# Varying an antibody Fv against ClpS

The target is ClpS from Pseudomonadota, an adapter protein that delivers substrates to the ATP-dependent Clp protease.

Target sequence: MTDERERDWPGSDYLVAPSKPELKQPPKYRVIMLNDDYTPMEFVVEVLEKLFDMGRERATRTMLQVHTEGSALCGIFTYEIAEAKVEQVNSYAQHHGHPLQCTMEQE

The site considered here is a mostly helical surface crossed by a short loop, with a mix of charged and hydrophobic side chains. The binder is an antibody Fv, numbered sequentially along each chain.

Starting heavy and light chains: VH: QVQLVQSGAEVKKPGSSVKVSCKASGGSISKAPINWVRQAPGQGLEWMGGIFLLLDKINYAQKFQGRVTITADKSTSTAYMELSSLRSEDTAVYYCARGVDWPGGQFRSMGVWGQGTTVTVSS VL: QSVLTQPPSASGTPGQRVTISCSGSSSNIGKEIVNWYQQLPGTAPKLLIYDNDIRPSGVPDRFSGSKSGTSASLAISGLQSEDEADYYCAAWDNSLDAAVFGGGIKLTVL

Predicted structure:
């Protein structure tokens, strides 16, 4: 097992799930795509379709929002999934020679 | 509001080609897709392909791949559809249709339609 | 064969509500927006409903659209004689990388 940080008291892993409605949902995180002046628009659409499972219409609208507004919401996920999505986008873009990035923030 | 005006009716022989033009006025042809849709007499609508200049993207329906060429000229605000190796079953009305511009864009919605171009293929 | 399936015809009397169906798959309606087109005899098609359920300006509020799963519906309440037309559903299909139409449905107002 890990150190005492894993006993952290928000310590959901050993708490008896209460019968009360106070059982807290995990916090959710927004994954935000950021504009840059170098990544081709078609590449951005491809990323949105493949990594965020968007349909073509939504991916195109989201890409244009990134381009015109500086950023756009790509999805809302639990912390671990949001972190994985950010890493996937940043690594995929870097592998293809593009500076495209996502970031995440708590909803 | 954008309007689409198409070239006039054509009578063609089998084996030849036809090139239909679609001129946009009151708006750009680059910020929304231009689609080509045909309708044979008594039949339904059939999408042939489209061009979205903003994304530098052209799509063709598989049925027409190899026979259809879609182009556009931004300087004249005109899109073109050329269909080659014509057969009698290509007799139809050919429409161009346009999506809605950004912002608020509905790129797969065909909100503006040309008047149609009748192409008759007969010997 | 249309990729999207519509019944070939429907009918109603003035004042009735008619529902027109459109059936697709996960590669089109299940993932993409649905549009509806009205075509009056001898005219070009007209956008009637876009983005599943939104009416363009000028389309009466007795027309409504909906989508559930891989199916879509167009409802016409308060049916009128001028609603007699052909109606097409349409969507993008991700497997075909193409727009697809339903086969069209002829609505007759009796």
């Amino acid at each position: 097992m890990t150190d005492e940080r894993e006993r952290d008291w928000p310590g959901s892993d050993y708490l008896v799930a209460p019968s009360k409605p106070e059982l807290k949902q995990p916090p959710k995180y927004r994954v935000i795509m950021l504009n840059d002046d170098y990544t081709p628009m078609e590449f951005v659409v491809e990323v949105l379709e493949k990594l965020f499972d968007m349909g073509r219409e939504r991916a195109t609208r989201t890409m244009l929002q990134v381009h015109t507004e500086g950023s756009a919401l790509c999805g809302i996920f639990t912390y671990e999934i949001a972190e994985a999505k950010v890493e996937q986008v940043n690594s995929y873009a870097q592998h293809h020679g593009h500076p495209l990035q996502c970031t995440m923030e708590q909803e | 509001q954008v309007q689409l005006v198409q070239s006039g009716a054509e009578v063609k022989k089998p084996g030849s080609s036809v090139k239909v033009s679609c001129k946009a006025s009151g708006g750009s042809i680059s910020k929304a897709p231009i689609n080509w849709v045909r309708q044979a007499p008594g039949q339904g609508l059939e999408w042939m392909g489209g061009i979205f200049l903003l994304l530098d993207k052209i799509n063709y329906a598989q049925k027409f791949q190899g026979r259809v060429t879609i182009t556009a000229d931004k300087s004249t605000s005109t899109a073109y559809m050329e269909l080659s190796s014509l057969r009698s079953e290509d007799t139809a009305v050919y429409y161009c249709a346009r999506g809605v511009d950004w912002p608020g864009g509905q790129f797969r919605s065909m909100g503006v339609w040309g008047q149609g171009t009748t192409v008759t293929v007969s010997s | 064969q249309s990729v999207l399936t519509q019944p070939p015809s429907a009918s109603g009397t003035p004042g009735q509500r008619v529902t027109i169906s459109c059936s697709g798959s996960s590669s089109n309606i299940g993932k993409e927006i649905v549009n509806w087109y009205q075509q009056l005899p001898g005219t070009a098609p007209k956008l009637l409903i876009y983005d599943n359920d939104i009416r363009p300006s000028g389309v009466p509020d007795r027309f409504s659209g909906s989508k559930s799963g891989t199916s879509a519906s167009l409802a016409i309440s308060g049916l009128q004689s001028e609603d007699e037309a052909d109606y097409y559903c349409a969507a993008w299909d991700n497997s075909l990388d193409a727009a697809v139409f339903g086969g069209g449905i002829k609505l007759t107002v009796l």

All structures and binding effects below are computed predictions, and none is an experimental measurement. Each variant is built on the best design so far, called the incumbent, and compared with it.

## 1. Light D51Y

Light D51Y replaces a CDR-L2 aspartate with a bulky aromatic. The starting design has no reliable pose on ClpS, so the old residue's partners are unknown. Computationally, the variant binds less favorably than the incumbent. Its placement is also uncertain, leaving no contacts to explain the loss, and the starting design stays.

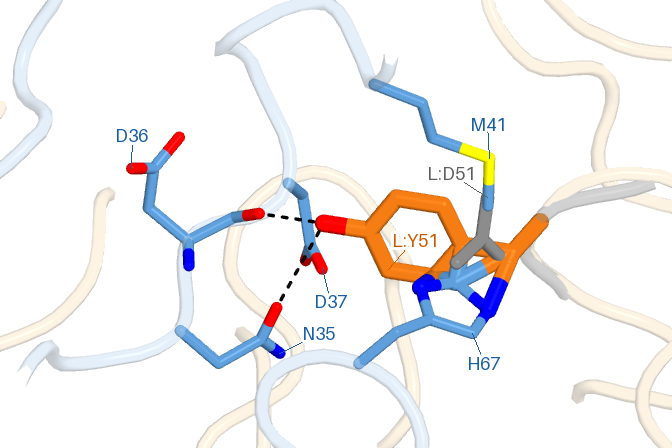
Light D51Y near target N35, D36, D37, M41 and H67, with the old binder laid onto the new pose, the old side chain gray, the new one orange and target residues blue. These views use one predicted model apiece and draw its polar contacts as dashes; the text follows the consensus of the predictions, so the two can differ.

## 2. Light E32Q

Light E32Q removes the charge of a CDR-L1 glutamate with unknown contacts while roughly keeping its shape. The mutation is predicted to impair binding and is dropped. No dependable pose emerges, though a loss from so small a change suggests that the carboxylate matters.

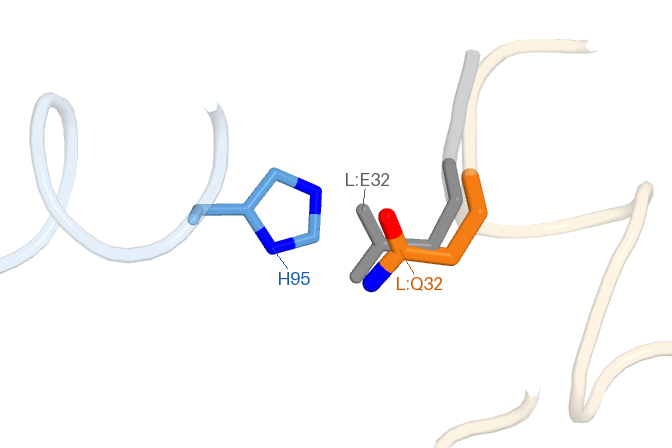
Light E32Q near target H95, with the old binder laid onto the new pose.

## 3. Heavy R108K

Heavy R108K exchanges one long, positive side chain for another in CDR-H3, where no contacts can yet be assigned. Predicted affinity is diminished relative to the incumbent. The pose remains unresolved and offers no reason, and arginine stays.

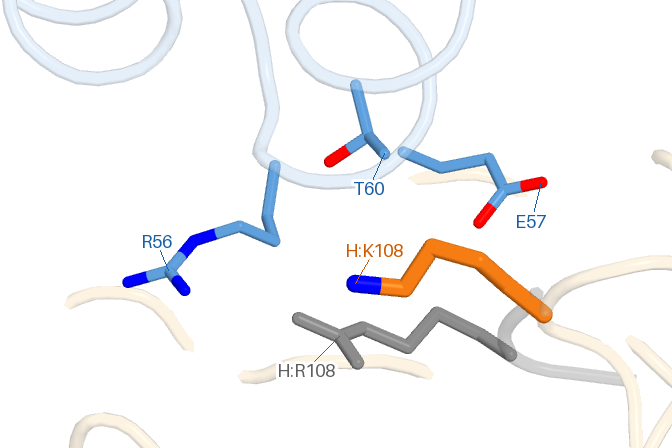
Heavy R108K near target R56, E57 and T60.

## 4. Heavy L54T/L55N

Heavy L54T/L55N turns two CDR-H2 leucines, their partners unknown, into smaller polar residues. The computed result is weaker binding, so the pair is set aside. Lost hydrophobic surface may be responsible, but there is no trustworthy pose to check, and the two effects cannot be separated.

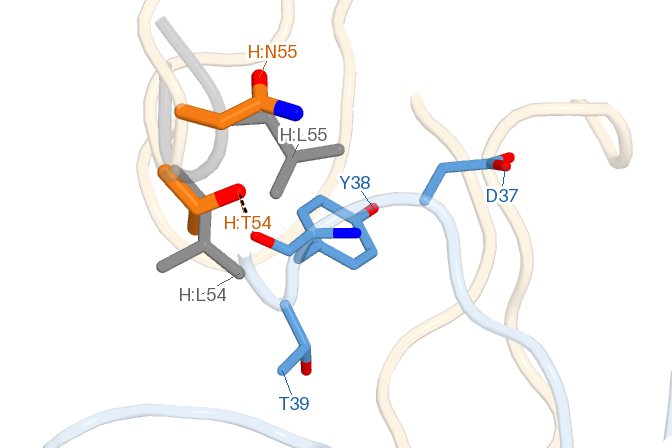
Heavy L54T/L55N near target D37, Y38 and T39, with the old binder laid onto the new pose.

## 5. Heavy W102K/R108K

Heavy W102K/R108K puts lysine in place of a CDR-H3 tryptophan and arginine, neither with established contacts. With both present, the binder's hold is expected to loosen, and the incumbent stays. The pose is again uncertain. Since heavy R108K is unfavorable alone, the loss cannot be pinned on removing the tryptophan.

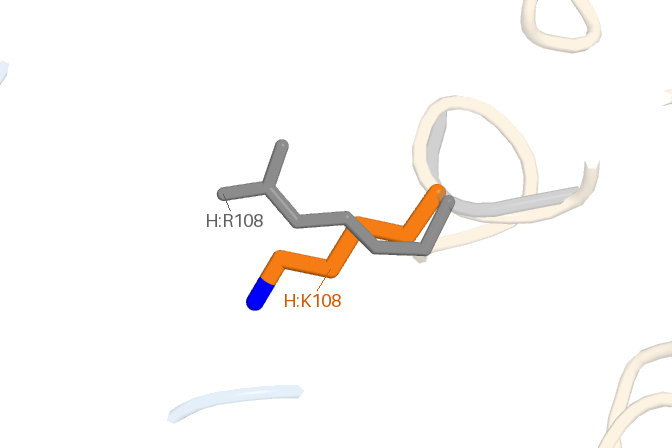
Heavy R108K, with the old binder laid onto the new pose and no target residue close enough to draw.

## 6. Heavy K57R

Heavy K57R swaps a CDR-H2 lysine of unknown contacts for arginine. When the binder carries it, predicted affinity rises, and this variant becomes the incumbent.

The complex now has a well-defined pose. Heavy R57 forms a salt bridge with target E42 and a hydrogen bond to target T60, despite lying near the like charge of target R56. Arginine's flat guanidinium group donates hydrogen bonds in several directions, which probably lets it serve two partners better than lysine can.

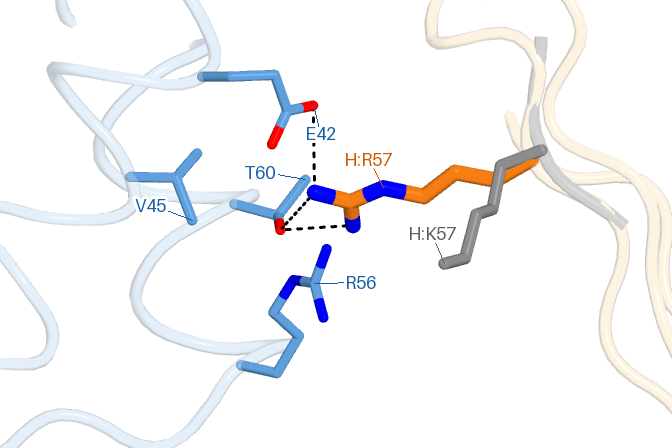
Heavy K57R near target E42, V45, R56 and T60, with the old binder laid onto the new pose.

## 7. Heavy G105Y

Heavy G105Y adds a large ring to a CDR-H3 glycine that only grazes target R61. In the computation, the variant compares unfavorably with the incumbent and is dropped. Its pose is no longer reliable. The loop may lack room for tyrosine, or may need a backbone shape that glycine adopts more easily.

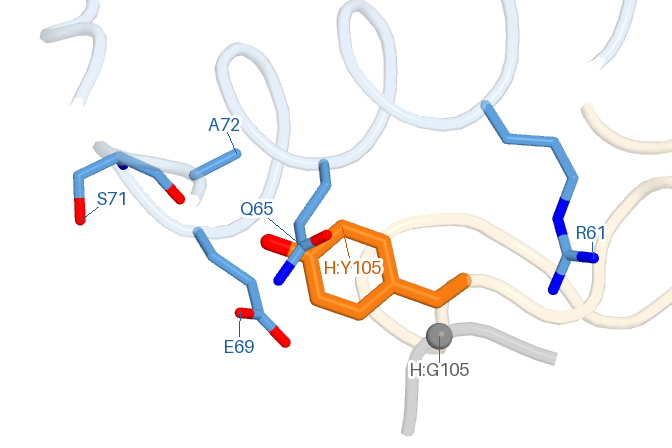
Heavy G105Y near target R61, Q65, E69, S71 and A72, with the variant laid onto the earlier pose.

## 8. Heavy G104Y / light E32T

Heavy G104Y changes a CDR-H3 glycine with no lasting target contact. Light E32T shortens a glutamate that rests against target G55 and E57 and hydrogen-bonds to the backbone of target R56, E57 and R58. Together they are predicted to impair binding severely, and neither is kept.

The variant cannot be placed with confidence. Threonine is probably too short to reproduce those hydrogen bonds, although the new tyrosine could also contribute to the loss.

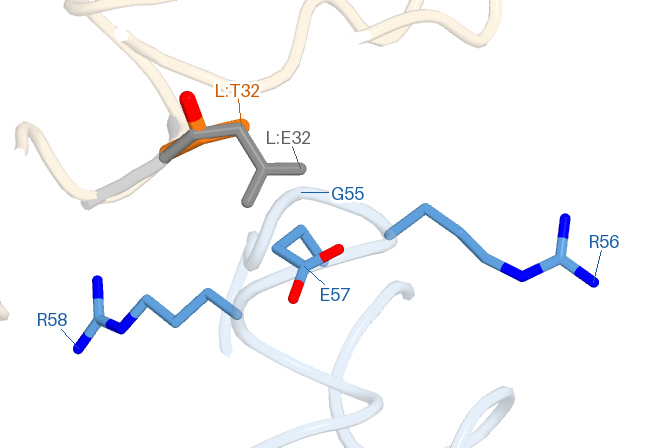
Light E32T near target G55, R56, E57 and R58, with the variant laid onto the earlier pose.

## 9. Light E32L

Light E32L alone makes the same backbone-binding glutamate a hydrophobic residue. Predicted affinity is greatly diminished, so the incumbent stays.

No reliable pose remains, but the incumbent suggests a reason. Target R56 to R58 begin a helix, where exposed backbone NH groups typically welcome a negative hydrogen-bond acceptor. Leucine's side chain cannot accept hydrogen bonds, glutamine lacks the charge, and threonine lacks both charge and reach. This reading fits all three variants at light position 32.

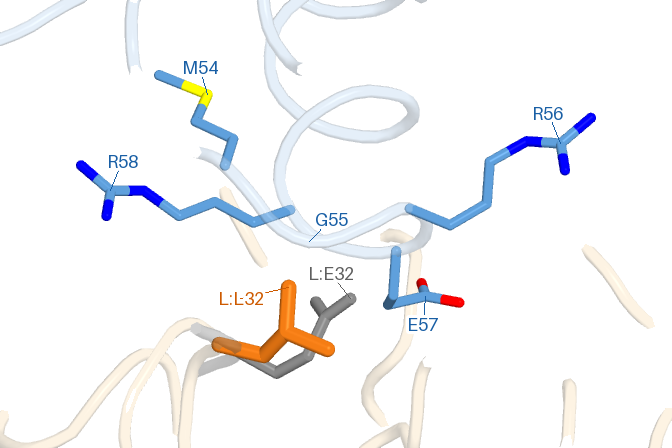
Light E32L near target M54 through R58, with the variant laid onto the earlier pose.

## 10. Heavy F52Y

Heavy F52Y adds a hydroxyl to a CDR-H2 phenylalanine that lies against target L64. The calculation gives much weaker binding, and phenylalanine stays. With the variant's pose uncertain, the cause can only be inferred: the hydroxyl may crowd a snug hydrophobic contact or be buried without a partner.

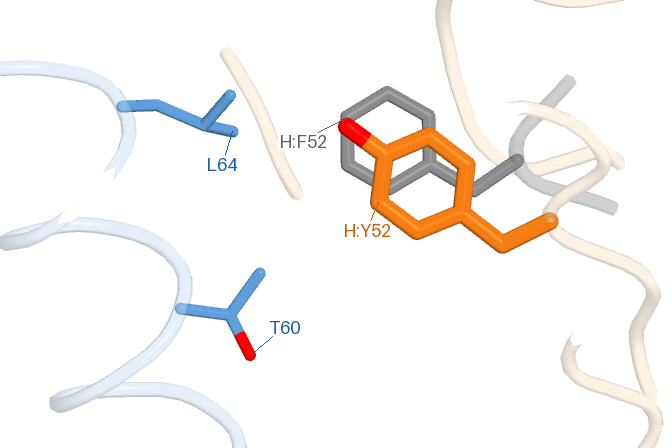
Heavy F52Y near target T60 and L64.

## 11. Heavy L54F/G104E

Heavy L54F/G104E enlarges a CDR-H2 leucine that brushes target L64 and puts a charge at the CDR-H3 glycine that has no steady partner. With this pair present, the modelled hold on ClpS loosens, and the incumbent stays.

There is no dependable pose to explain why. Both variants that replace heavy G104 fare poorly, but each carries a second mutation, so a need for glycine is unproven.

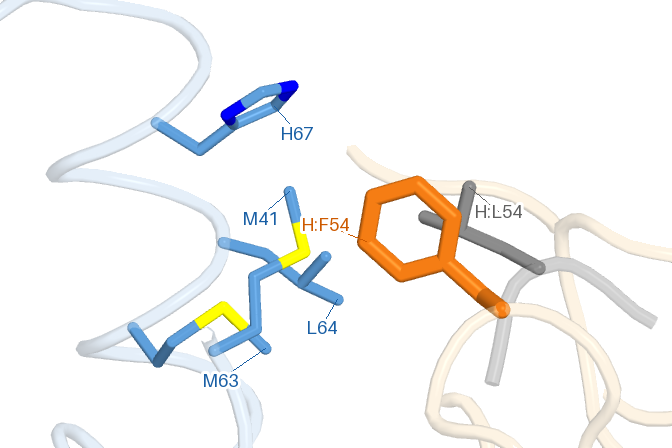
Heavy L54F near target M41, M63, L64 and H67.

## 12. Heavy L54P / light N52E

Heavy L54P puts proline in place of the leucine that brushes target L64, while light N52E makes an acid of a CDR-L2 asparagine with no stable target contact. With both, predicted affinity rises sharply, giving a new incumbent.

Light E52 forms a salt bridge with target R58, whereas heavy P54 makes no consistent contact. Heavy R57 now packs against target T60, heavy P103 against target T68, and heavy F107 against target E57, while heavy W102 loses contact with target Q65. The salt bridge is a plausible source of the gain, but proline may also help by stiffening CDR-H2, and neither mutation is tested alone.

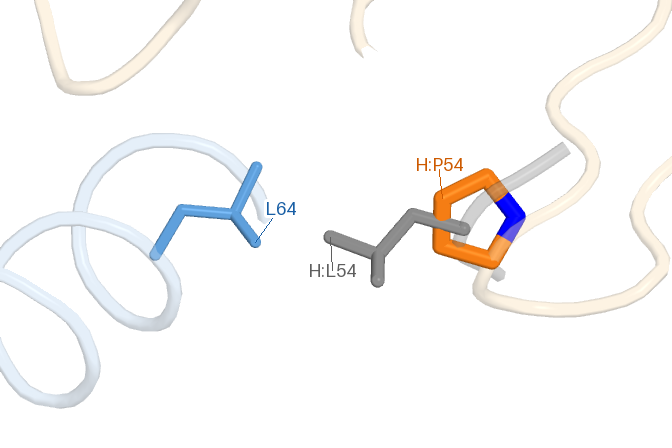
Heavy L54P near target L64.

## 13. Heavy R108T

Heavy R108T replaces the CDR-H3 arginine, now salt-bridged to target E57, with a small neutral residue. Computationally, the variant binds more favorably than the incumbent and takes its place.

Heavy T108 sits against target E57 and hydrogen-bonds to it through both side chain and backbone. Heavy Q106 gains packing against target E57 and R61, and the heavy F107 backbone gains a hydrogen bond to target E57. In exchange, heavy F107 leaves target T60 and R61, and heavy P103 leaves target T68. A short side chain seems to let the loop settle around the target glutamate, which the long lysine tried earlier would presumably not allow.

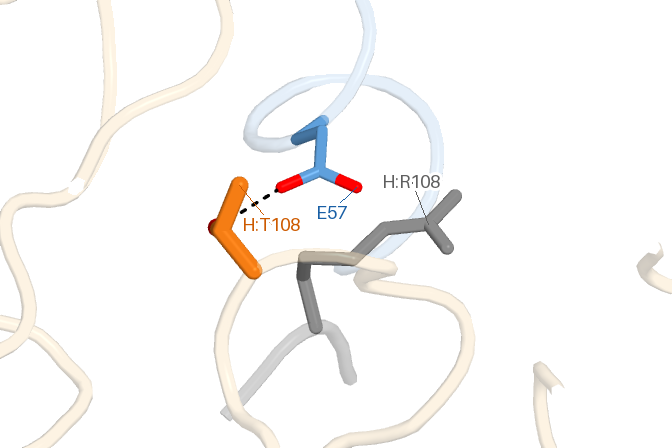
Heavy R108T near target E57.

## 14. Light K31I

Light K31I changes a CDR-L1 lysine that forms a salt bridge with target D53, touches target G55 and shares a backbone-to-backbone hydrogen bond with it. The mutation leaves predicted binding about where it was, so lysine is kept.

Light I31 retains only the packing against target G55, while heavy W102 gains contact with target E69. The lost polar contacts may be worth little, as is common for exposed salt bridges, or the new packing may offset them.

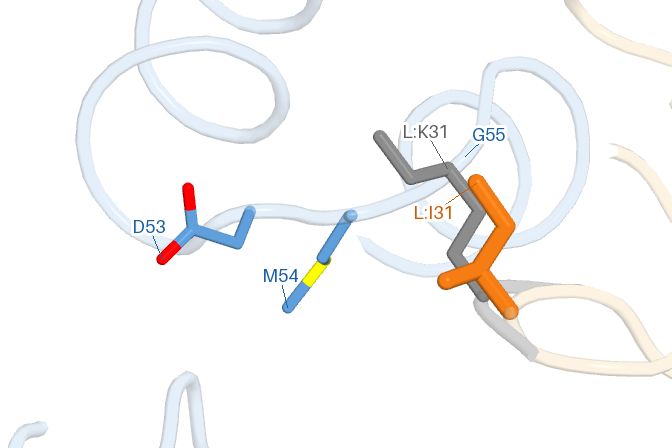
Light K31I near target D53, M54 and G55.

## 15. Heavy P103N

Heavy P103N replaces a CDR-H3 proline that rests on target R61. Modelled affinity is diminished, and proline stays.

Asparagine only skims target R61, and light D51 also loses its packing against that arginine. The proline ring probably supplies both a nonpolar surface for the arginine's long side chain and a useful restraint on the loop.

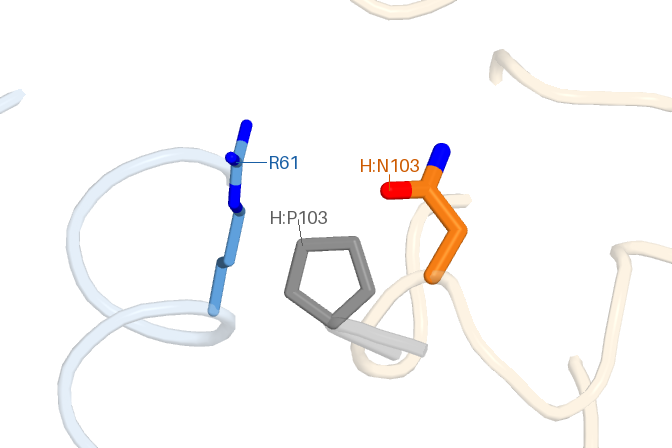
Heavy P103N near target R61.

## 16. Heavy Q106T

Heavy Q106T shortens a CDR-H3 glutamine that lies against target E57 and R61. The computed result is tighter binding, and the variant becomes the incumbent.

Heavy T106 keeps both contacts, adds packing against target T60 and hydrogen-bonds to target E57. Heavy R57 gains a salt bridge to target E57, and the light E32 backbone gains a hydrogen bond to target R58, although heavy T108 loses its side-chain bond to target E57. Threonine likely suits this spot because it offers a hydroxyl and a methyl group close to the backbone.

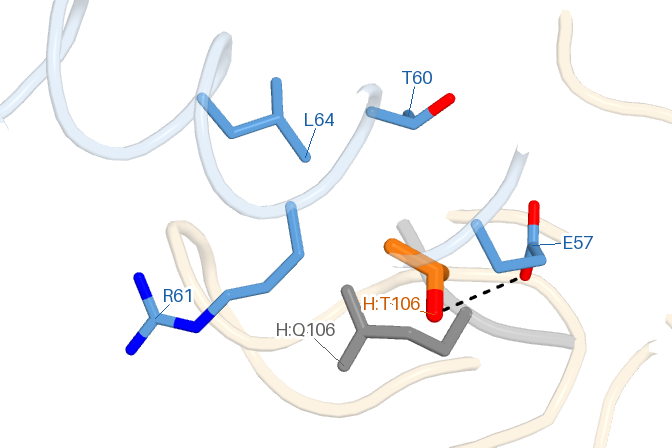
Heavy Q106T near target E57, T60, R61 and L64.

## 17. Light E52D

Light E52D trims one methylene from the CDR-L2 glutamate paired with target R58. With it present, the binder's hold is predicted to stay about the same, and the incumbent remains.

Aspartate keeps the salt bridge, though the heavy T108 backbone loses its hydrogen bond to target E57. Either acid appears able to reach the flexible arginine.

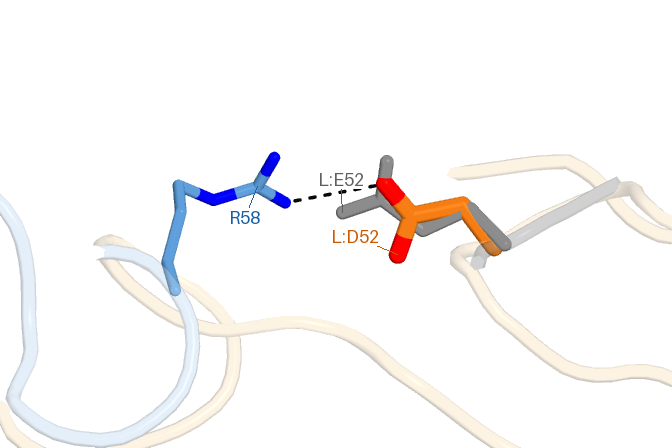
Light E52D near target R58.

## The final design and what ClpS wants

The best design is variant 16, which carries heavy L54P/K57R/Q106T/R108T and light N52E. It has a confidently modelled interface and is predicted to bind far better than the start.

Final heavy and light chains: VH: QVQLVQSGAEVKKPGSSVKVSCKASGGSISKAPINWVRQAPGQGLEWMGGIFLPLDRINYAQKFQGRVTITADKSTSTAYMELSSLRSEDTAVYYCARGVDWPGGTFTSMGVWGQGTTVTVSS VL: QSVLTQPPSASGTPGQRVTISCSGSSSNIGKEIVNWYQQLPGTAPKLLIYDEDIRPSGVPDRFSGSKSGTSASLAISGLQSEDEADYYCAAWDNSLDAAVFGGGIKLTVL

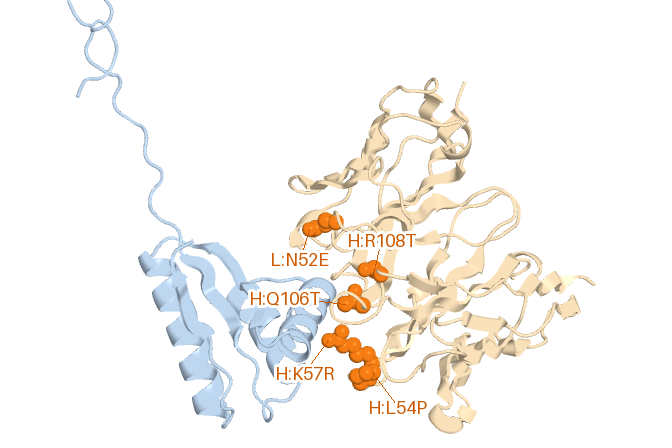
The whole final complex, with the target pale blue, the binder pale orange and the side chains that differ from the start as orange spheres.

The predictions favor a binder that surrounds target E57. Compact threonines at heavy 106 and 108 suit this role, helped by the heavy F107 backbone and packing from light W92. Glutamate at light 32 engages the adjoining target backbone, and arginine at heavy 57 links target E42, E57 and T60.

The target's R58 and R61 are met by acids: glutamate or aspartate at light 52 for the former, and light D51 for the latter. Proline at heavy 103 is also favored against target R61. Heavy L55 and W102 cover the hydrophobic patch formed by target M41, M63 and L64, though neither is tested alone. Light 31 tolerates either lysine or isoleucine.

The predictions argue against removing the acid at light 32, placing tyrosine at heavy 52 or 105, replacing heavy P103 with asparagine, or keeping a long, positive side chain at heavy 108.